# An antibody Fv against a winged helix-turn-helix protein

## The starting interface

The starting design was an antibody Fv modelled against a winged helix-turn-helix domain-containing protein from Paracoccaceae.

Target sequence: MTNGDFKFLKIFLDHAKRAMSRETLMNLIVGMEWTPLDPDIDNQVARLRKKIERDPTHPEIIRTVRGIGYQFTAAIGPDGPGS

Starting design: VH: QVQLQESGPGLVKPSETLSLTCTVSGGSDSSIIYIWGWIRQPPGKGLEWIGSIFSFGNTIYNPSLKSRVTISVDTSKNQFSLKMNSMTAADTAVYYCARIWARYVRDSGGSLLITFDYWGQGTLVTVSS VL: QSALTQPPSVSGAPGQRVAISCTGSSANIGGGGAVHWYQQLPRTAPKLLIYGNSNRLSGVPDRFSGSQSGTSASLVITGLQPEDEADYFCQSYDFSLNALVFGTGTKVTVL

Structure prediction before any mutation:
């Protein structure tokens, strides 16, 4: 597993539970320092799933939303600190 | 109520590997991704973050320590662990496990909030021959 | 070396006001990272007190307040009580180091 960066956590926190088009997600991935050189967003999502999903073939964190693109679906931590 | 408890040996010989486990109770929700961390404090001194781990296994390490540190998680046991190689006297410290609470706040150019909102009681690890 | 500097100690009599500074740089205060504060009572683990510069956790008395300006932050205790005698640490994310960093710590003594 690639050693992570807090910029990765920021993306999860900023886009939690929001469906994104493939183009929107590609723009975000390209702006990150861990982006592979692959213009196909579906391949980039597959690589990301290998890093963050328990089982990339049954994703629980990055889900496909047919007709739209992809969505980060899990909550990161409880609603407030100390809760 | 989240509770965290460190366990492991209190004495480690120089050059050997430290191995600690943190057991988490009272805070697990399968619909939530949790982030866990390790922090240390040399006696009478300040705090140093060692590294963090998501409940699904991804890690973020302190760059100054990452060559010697491995953090892992076993969600089936509600545990996460720290291994630190090549221990020296300078590594003598109280070691804490903690939960990380994090958020990104978009206003005024954005702020990344990363906190330690629950802590274990700590365990003293002494490195001595 | 910590990237966040605090005075080693401050003191005050009961009922007085003390302030604890946390001095950093644009990489860790004011440039995309918020400041959090921890209280560490003797022989205990730290406890989160204030997060996001100024937000008190539930149960923290309103005599504790936090603020941030420029590349510095401050924790203020008004109406100082004997039970406030502890070590206090600031903490933030440093985007240049890609690390969570703690301040050097301040011992508050109640006279």
């Amino acid at each position: 597993m690639t050693n992570g960066d807090f910029k990765f956590l920021k993306i999860f926190l900023d886009h939690a539970k929001r469906a994104m088009s493939r183009e929107t997600l590609m723009n975000l991935i390209v702006g990150m320092e861990w982006t592979p050189l692959d213009p196909d967003i579906d391949n980039q999502v597959a690589r990301l799933r290998k890093k963050i999903e328990r089982d990339p073939t049954h994703p629980e964190i990055i889900r496909t939303v047919r007709g739209i693109g992809y969505q980060f679906t899990a909550a990161i931590g409880p609603d407030g600190p100390g809760s | 109520q989240v509770q965290l408890q460190e366990s492991g040996p209190g004495l480690v010989k120089p050059s050997e590997t430290l191995s600690l486990t943190c057991t988490v109770s009272g805070g697990s929700d399968s619909s939530i991704i949790y982030i866990w961390g390790w922090i240390r404090q040399p006696p009478g001194k300040g705090l140093e973050w060692i590294g963090s781990i998501f409940s699904f296994g991804n890690t973020i390490y302190n760059p100054s320590l990452k060559s010697r540190v491995t953090i892992s998680v076993d969600t089936s046991k509600n545990q996460f662990s720290l291994k630190m190689n090549s221990m020296t006297a300078a590594d003598t410290a109280v070691y804490y496990c903690a939960r990380i609470w994090a958020r990104y706040v978009r206003d005024s150019g954005g702020s990344l909030l990363i906190t330690f909102d629950y802590w274990g009681q700590g365990t003293l690890v002494t490195v001595s021959s | 070396q910590s990237a966040l500097t605090q005075p080693p100690s401050v003191s005050g009599a009961p009922g007085q006001r003390v302030a604890i500074s946390c001095t950093g740089s644009s990489a860790n205060i004011g440039g995309g990272g918020a400041v959090h504060w921890y209280q560490q009572l003797p022989r205990t683990a730290p406890k989160l007190l204030i997060y996001g510069n100024s937000n008190r956790l539930s149960g923290v008395p309103d005599r504790f307040s936090g603020s941030q300006s420029g590349t510095s932050a401050s924790l203020v205790i008004t109406g100082l009580q004997p039970e406030d005698e502890a070590d206090y640490f600031c903490q933030s994310y440093d985007f240049s180091l890609n690390a969570l960093v703690f301040g050097t710590g301040t011992k508050v003594t109640v006279l």

Structures and changes in binding were all predicted, and none was measured. Numbering runs sequentially along each chain. Binder residues are labelled VH or VL, and unlabelled residues are the target's.

Near the target's N-terminus, Phe6 sat among side chains from both VH and VL. CDR-H2 touched Leu9 and Ile52, while CDR-H1 hydrogen-bonded to the backbone of Ala75 and Gly77. CDR-H3 reached both the helix bearing Lys10 and Asp14 and the C-terminal tail, from Pro78 to Ser83. Each variant was made from the parent sequence, meaning the best design so far, and compared with it.

## The Phe6 patch and the tail

The first variant had valine in place of VH Ile114, which touched Phe6, and histidine in place of VH Tyr118, which lay against Gly82 and hydrogen-bonded to its backbone. Computed binding stayed about level, and the parent sequence was kept. Both new residues preserved those contacts, suggesting tolerance for similar side chains, although VH Tyr104 let go of Leu13.

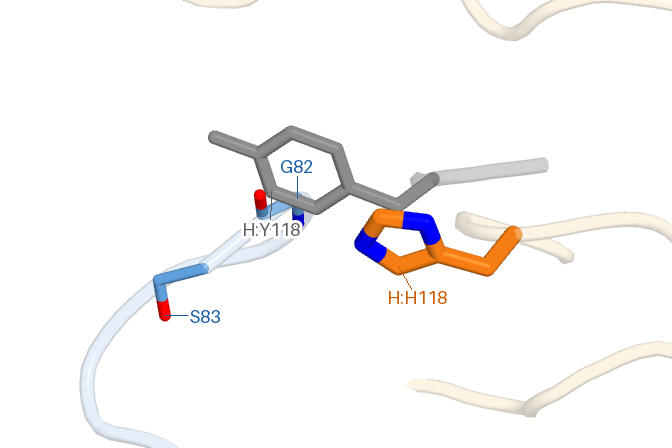
Histidine in place of VH Tyr118 near Gly82 and Ser83, with the old side chain gray, the new one orange and target residues blue. These views use one predicted model apiece and draw its polar contacts as dashes; the text follows the consensus of the predictions, so the two can differ.

Next came tryptophan in place of VL Tyr93, aspartate in place of VL Asn98 and glutamine in place of VL Leu100, all contacts of Phe6, plus threonine in place of VH Ser55, which had no steady partner. The variant came out behind in the prediction, with no reliable pose. Added polarity around the phenyl ring may have contributed.

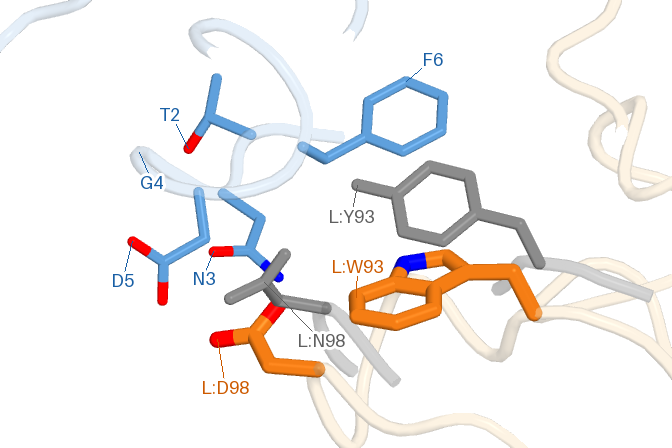
Aspartate in place of VL Asn98 and tryptophan in place of VL Tyr93, with target residues Thr2 to Phe6.

Another variant put histidine in place of VH Ser31, which grazed Ala74 and Ala75, and leucine in place of VH Phe54, which touched Leu9. It also had lysine in place of VH Tyr61 and asparagine in place of VL Tyr93, the partners of Asn3 and Phe6 respectively. Computed binding went down. The histidine reached Glu60 and bonded to the Ala75 backbone, and the leucine met Phe12. Neither tyrosine's replacement held a steady contact, which perhaps outweighed these gains.

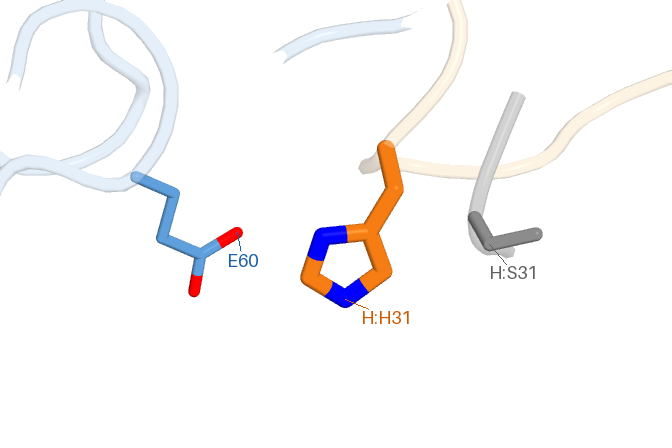
Histidine in place of VH Ser31, beside Glu60.

Around Phe6, tryptophan in place of VL Tyr93, tyrosine in place of VL Asn98 and valine in place of VL Leu100 were combined with arginine in place of VH Tyr118, the partner of Gly82. The prediction put this variant behind. The new aromatics touched Phe6, and the tyrosine bonded to Asn3, but the valine lost the target and the arginine kept only its hydrogen bond. VH Trp49 also left Phe6, so the pocket may have been distorted.

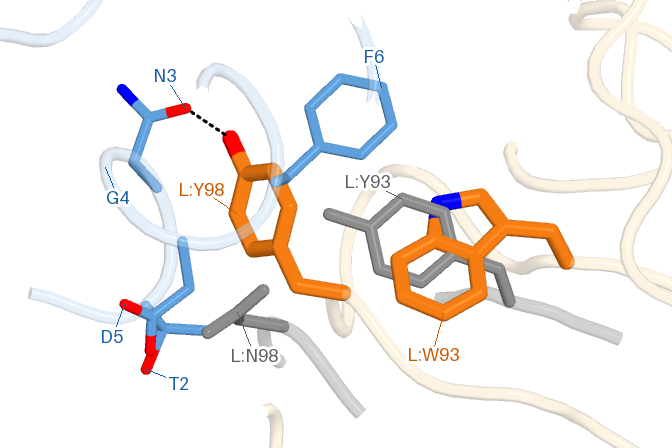
Tyrosine in place of VL Asn98 and tryptophan in place of VL Tyr93, near Asn3, Asp5 and Phe6.

Aspartate in place of VL Leu100, against Phe6, was then paired with threonine in place of VH Tyr34, which only brushed Pro78. Computed binding fell sharply, and no pose was dependable. Burying a carboxylate beside a phenyl ring is costly, one plausible explanation.

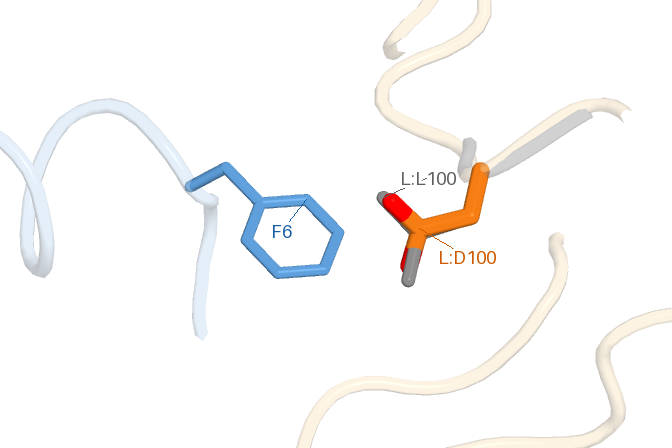
Aspartate in place of VL Leu100 near Phe6, superimposed on the parent's pose.

## CDR-H2 and the helical face

Glycine in place of VH Phe56, which rested on Ile52, came with phenylalanine in place of VH Ile60, which touched Gly4 and Phe6. This pair came out behind in the prediction. The new phenylalanine added Asp5, but the glycine scarcely reached Lys51 and Ile52, probably leaving hydrophobic surface uncovered.

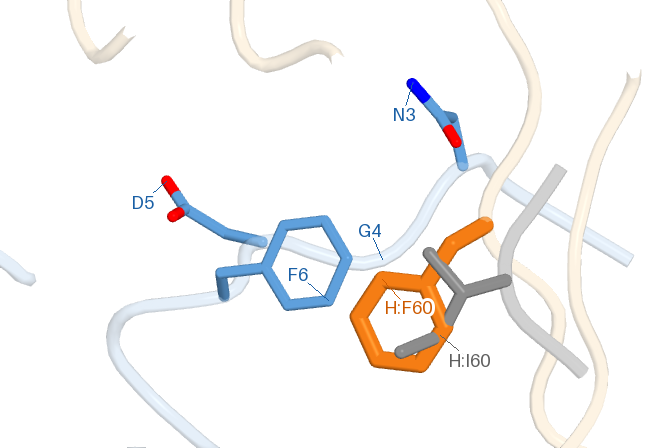
Phenylalanine in place of VH Ile60, with target residues Asn3 to Phe6.

The following variant had valine in place of VH Ile33, which covered Ile61, Ala74 and Ile76, and tyrosine in place of VH Phe56, over Ile52. It added isoleucine in place of VH Arg99, which touched Pro78 and bonded to Ser83, and proline in place of VL Leu100, beside Phe6. Computed binding dropped steeply. With several patches altered and no trustworthy pose, the cause could not be located.

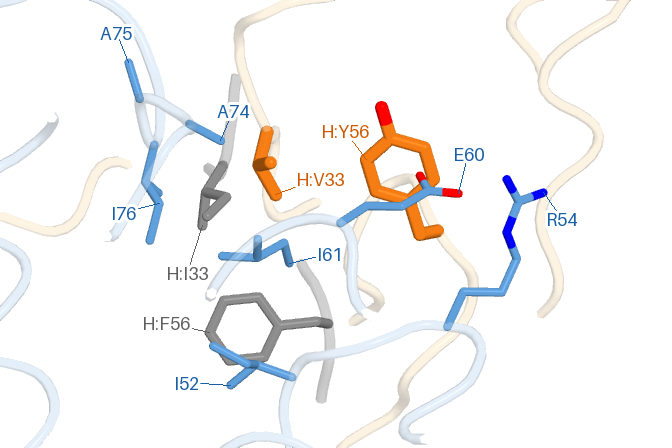
Valine in place of VH Ile33 and tyrosine in place of VH Phe56, near Ile52, Ile61, Ala74 and Ile76.

Arginine in place of VH Ser31 and serine in place of VH Asn58 changed residues that had only skimmed the target, the first at Ala74 and Ala75, the second at Met1 and Lys51. With them came threonine in place of VH Arg106, which formed a salt bridge with Asp14, and lysine in place of VL Asn55, which had no steady contact. Computed binding went up, and this became the parent sequence.

The arginine made a backbone hydrogen bond with Ala75. The serine lay against Trp34 and bonded to Lys51, and VH Phe54 also reached Trp34, so a smaller residue may have let CDR-H2 settle closer. VL Tyr93 gained a bond to the Lys7 backbone. The threonine and lysine held no steady contact, and both the salt bridge and the bond from VH Thr59 to Gly4 were lost. No mutation could be credited alone.

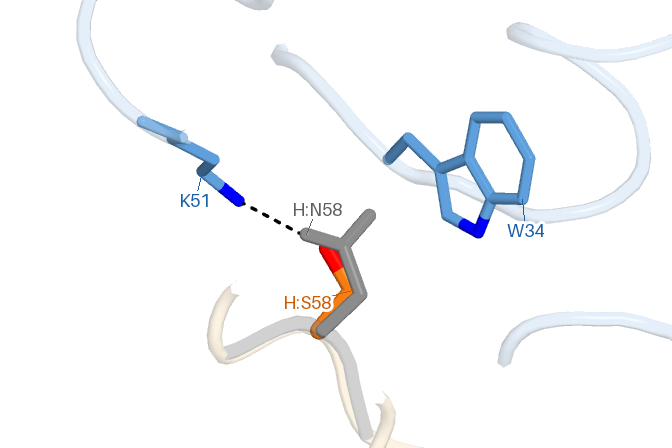
Serine in place of VH Asn58 near Trp34 and Lys51, with the earlier binder superimposed on the variant's pose.

Alanine in place of VH Thr59, now only grazing Asn3, was paired with tryptophan in place of VH Tyr118, on Gly82. The variant came out ahead in the prediction, and both mutations were carried forward. Each new residue kept its predecessor's contacts, while VH Asp117 regained packing against Gly82 that it had lost in the preceding step. A broad ring may suit the exposed backbone of a glycine, but the contacts explained little of the gain.

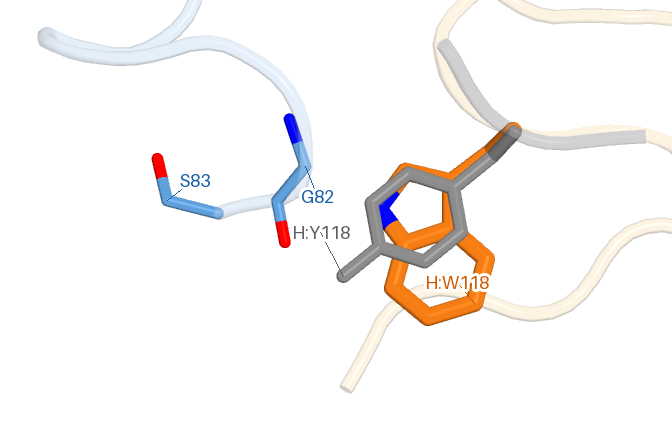
Tryptophan in place of VH Tyr118, beside Gly82 and Ser83.

VH Phe54 now lay among Leu9, Phe12, Met32 and Trp34, and VH Ile32 touched Ala75 and Gly77. With tryptophan in place of the first and leucine in place of the second, computed binding went far down. No convincing pose emerged, possibly because the indole fitted that hydrophobic cluster poorly.

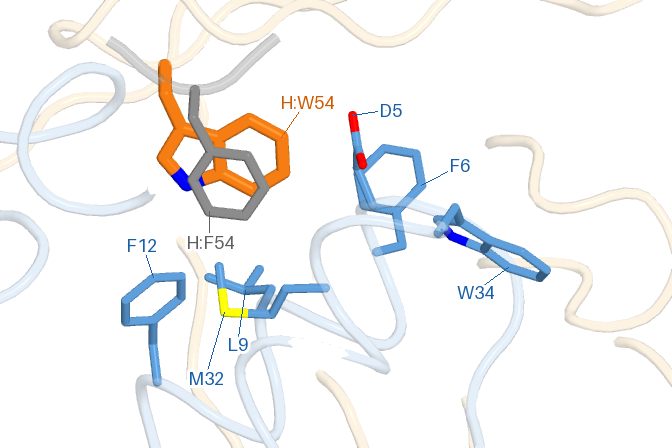
Tryptophan in place of VH Phe54, near Leu9, Phe12, Met32 and Trp34.

Threonine in place of the same VH Phe54 was tried with methionine in place of VH Ile60, which touched Gly4, Phe6 and Met32. Alongside were phenylalanine in place of VH Tyr34, barely at Pro78, and tyrosine in place of VL Phe95, which lacked a steady partner. The prediction left this variant far behind, without a settled pose. A small polar side chain probably could not fill the cluster, though the other mutations may have mattered too.

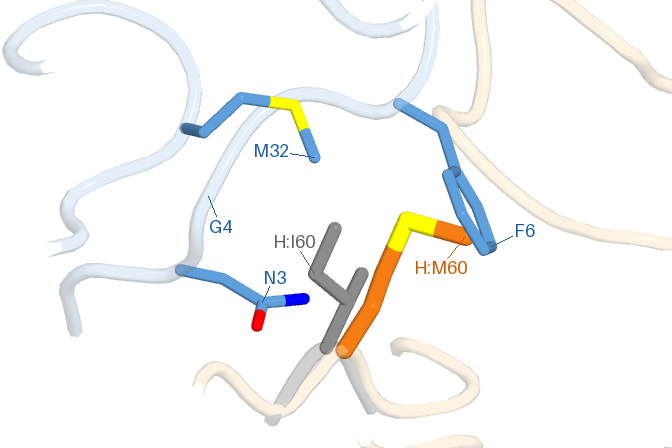
Methionine in place of VH Ile60 near Gly4, Phe6 and Met32, superimposed on the parent's pose.

## CDR-H3 and its neighbouring loops

Tyrosine in place of VH Trp101 altered a residue that lay along Pro78 to Pro81 and bonded to their backbone. Isoleucine in place of VH Phe56 and asparagine in place of VH Ser58 changed partners of Trp34 and Lys51. Phenylalanine in place of VL Tyr93 changed a partner of Asp5, Phe6 and Lys7. Computed binding went down heavily. Hydrogen bonds vanished at VH 58, VH 101 and VL 93, and the isoleucine missed Leu48 and Lys51, so the damage was probably shared.

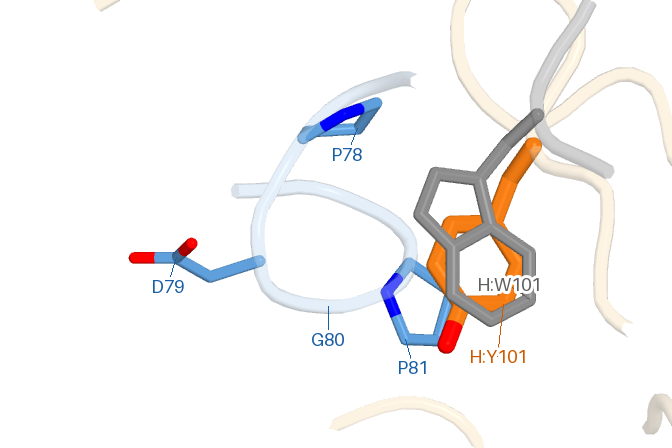
Tyrosine in place of VH Trp101, along Pro78 to Pro81.

On the tail, phenylalanine in place of VH Trp101 joined tyrosine in place of VH Arg99. Tyrosine in place of VH Ile60, by Phe6, and phenylalanine in place of VH Leu112, on Lys10, completed the set. It came out far behind in the prediction and could not be placed reliably. Removing the indole and guanidinium, both donors to the tail backbone, may have contributed.

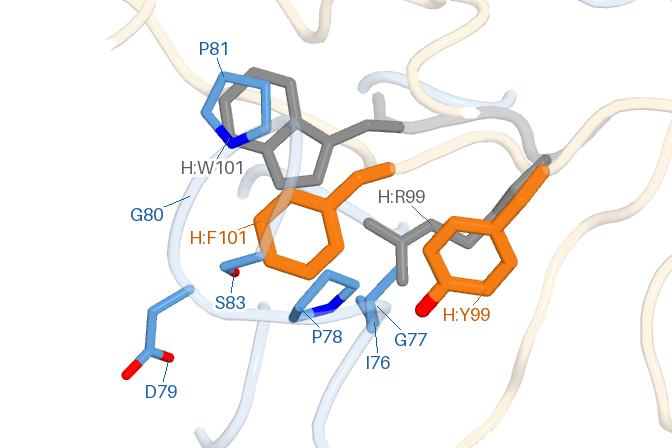
Phenylalanine in place of VH Trp101 and tyrosine in place of VH Arg99 near Pro78 to Pro81 and Ser83, superimposed on the parent's pose.

Tyrosine in place of VH Arg99 appeared again, with arginine in place of VH Ser58, proline in place of VL Tyr93 and tyrosine in place of VL Asn98. The old residues had all made hydrogen bonds, respectively to Ser83, to Lys51, to Asp5 and Lys7, and to Gly4 and Phe6. Computed binding plunged, and the pose was uncertain. Disturbing polar anchors across the interface was a likely cause.

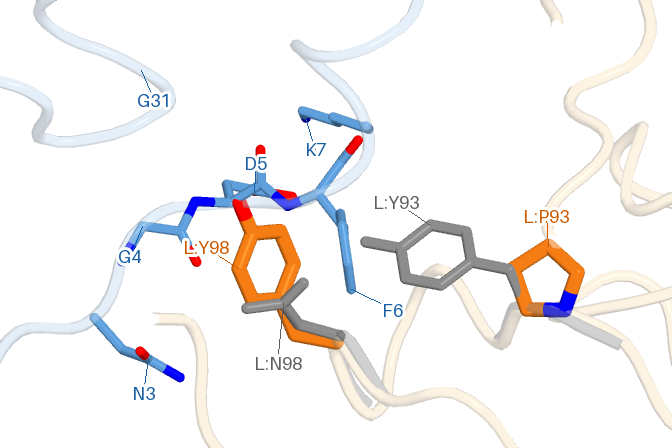
Tyrosine in place of VL Asn98 and proline in place of VL Tyr93 near Gly4 to Lys7, superimposed on the parent's pose.

Phenylalanine was then put in place of both VH Ile60, against Gly4, Phe6 and Met32, and VH Trp101, on the tail. This variant landed far behind in the prediction. At VH 101 the ring still touched the tail but, like tyrosine earlier, lost Asp79 and the backbone bonds, suggesting a role for the indole NH. At VH 60 the ring touched Asp5 and Phe6 but missed Met32, and VH Phe54 lost Phe12, Met32 and Trp34.

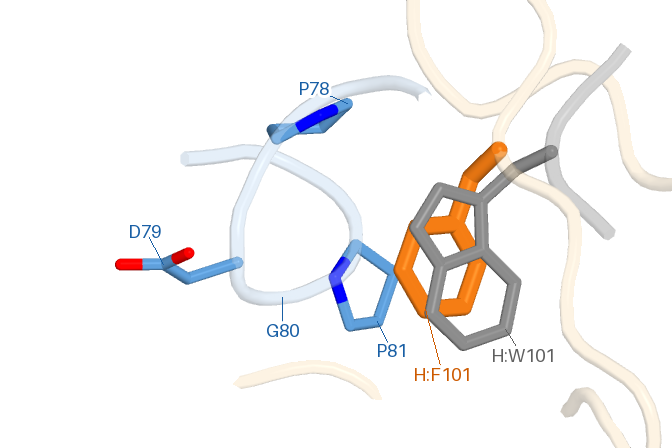
Phenylalanine in place of VH Trp101, along Pro78 to Pro81.

Isoleucine in place of VH Tyr104, which covered Lys10, Leu13 and Asp14, came with tryptophan in place of VL Phe95, which had no steady contact. Computed binding went down by a wide margin. The isoleucine kept the same partners, the tryptophan found none, and VL Tyr93 stopped packing against Lys7. These small changes did not explain so large a fall.

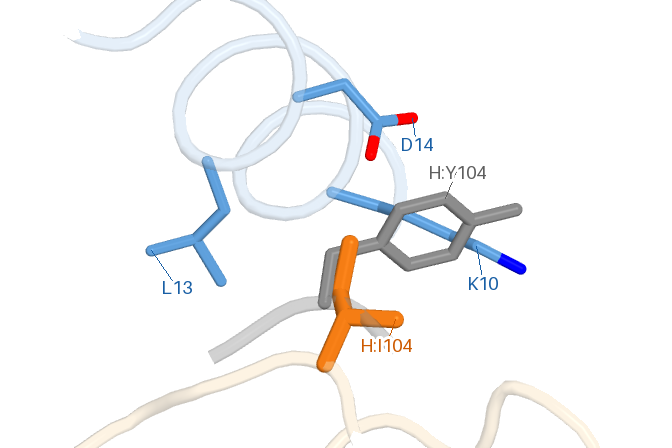
Isoleucine in place of VH Tyr104, beside Lys10, Leu13 and Asp14.

Another set had alanine in place of VH Ser30, which brushed Ile61, and valine in place of VH Ile32, on Ala75 and Gly77. Around Phe6 it had tryptophan in place of VL Tyr93 and valine in place of VL Leu100. The prediction placed it far behind, with no secure pose. Both VL mutations had appeared in an earlier variant that fell behind, hinting again at a poor fit around Phe6.

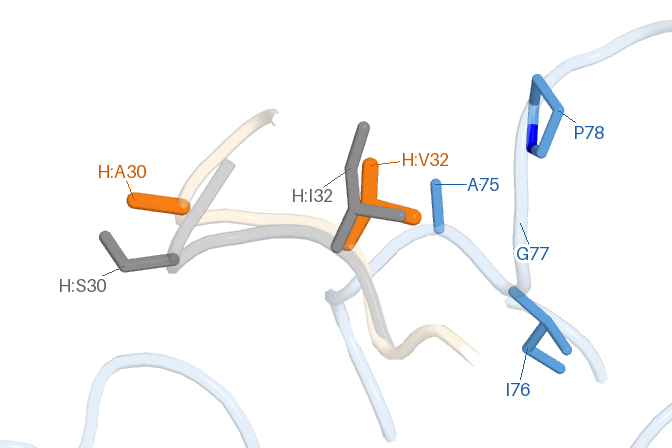
Valine in place of VH Ile32 and alanine in place of VH Ser30 near Ala75 to Pro78, superimposed on the parent's pose.

Glutamate in place of VH Arg99, the partner of Pro78 and Ser83, was paired with glycine in place of VH Ala102, which grazed Leu9 and Leu13. Computed binding sank a long way, leaving no credible pose. Glutamate cannot donate a hydrogen bond as arginine does, and glycine may have loosened the loop.

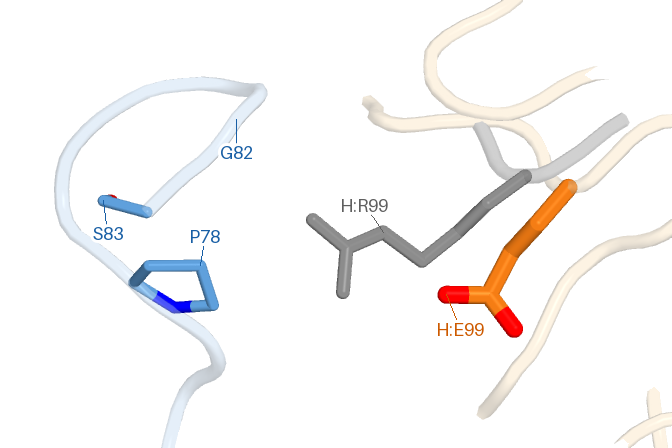
Glutamate in place of VH Arg99, near Pro78, Gly82 and Ser83.

## The whole interface

The best design carried VH Arg31, VH Ser58, VH Ala59, VH Thr106, VH Trp118 and VL Lys55. It came out far ahead of the start in the prediction, with moderate confidence in its interface.

Final design: VH: QVQLQESGPGLVKPSETLSLTCTVSGGSDSRIIYIWGWIRQPPGKGLEWIGSIFSFGSAIYNPSLKSRVTISVDTSKNQFSLKMNSMTAADTAVYYCARIWARYVTDSGGSLLITFDWWGQGTLVTVSS VL: QSALTQPPSVSGAPGQRVAISCTGSSANIGGGGAVHWYQQLPRTAPKLLIYGNSKRLSGVPDRFSGSQSGTSASLVITGLQPEDEADYFCQSYDFSLNALVFGTGTKVTVL

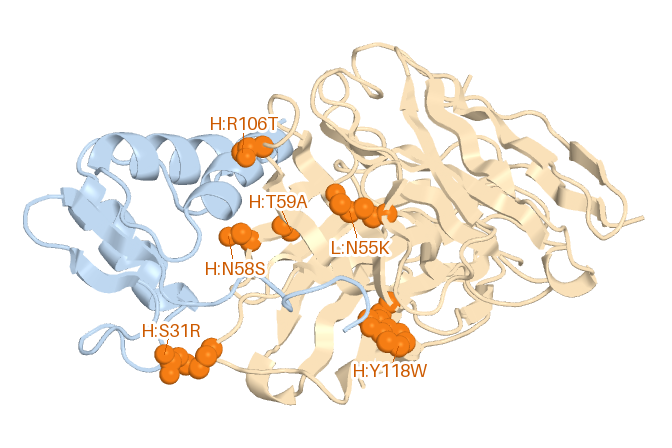
The final complex, with the target pale blue, the binder pale orange and side chains that differ from the start as orange spheres.

The predictions favored a hydrophobic enclosure for Phe6, built from VH Trp49, VH Ile60, VH Ile114 and VL Leu100, with VL Tyr93 and VL Asn98 adding hydrogen bonds at its rim. On the helical face they favored VH Phe54 and VH Phe56 over the surface around Trp34, a small polar residue at VH 58 beside Lys51, and VH Tyr104 against Lys10 and Leu13. CDR-H1 paired with the backbone at Ala75 and Gly77. The tail appeared to want flat rings and hydrogen-bond donors, supplied by VH Arg99, VH Trp101 and VH Trp118, whereas the salt bridge to Asp14 seemed dispensable.

The predictions disfavored variants that put polar or shorter side chains at VL 100, aromatic ones at VH 60, or replacements at VH 54, VH 56, VH 99, VH 101 or VL 93. Because mutations always came in groups, these position-by-position preferences remain inferences.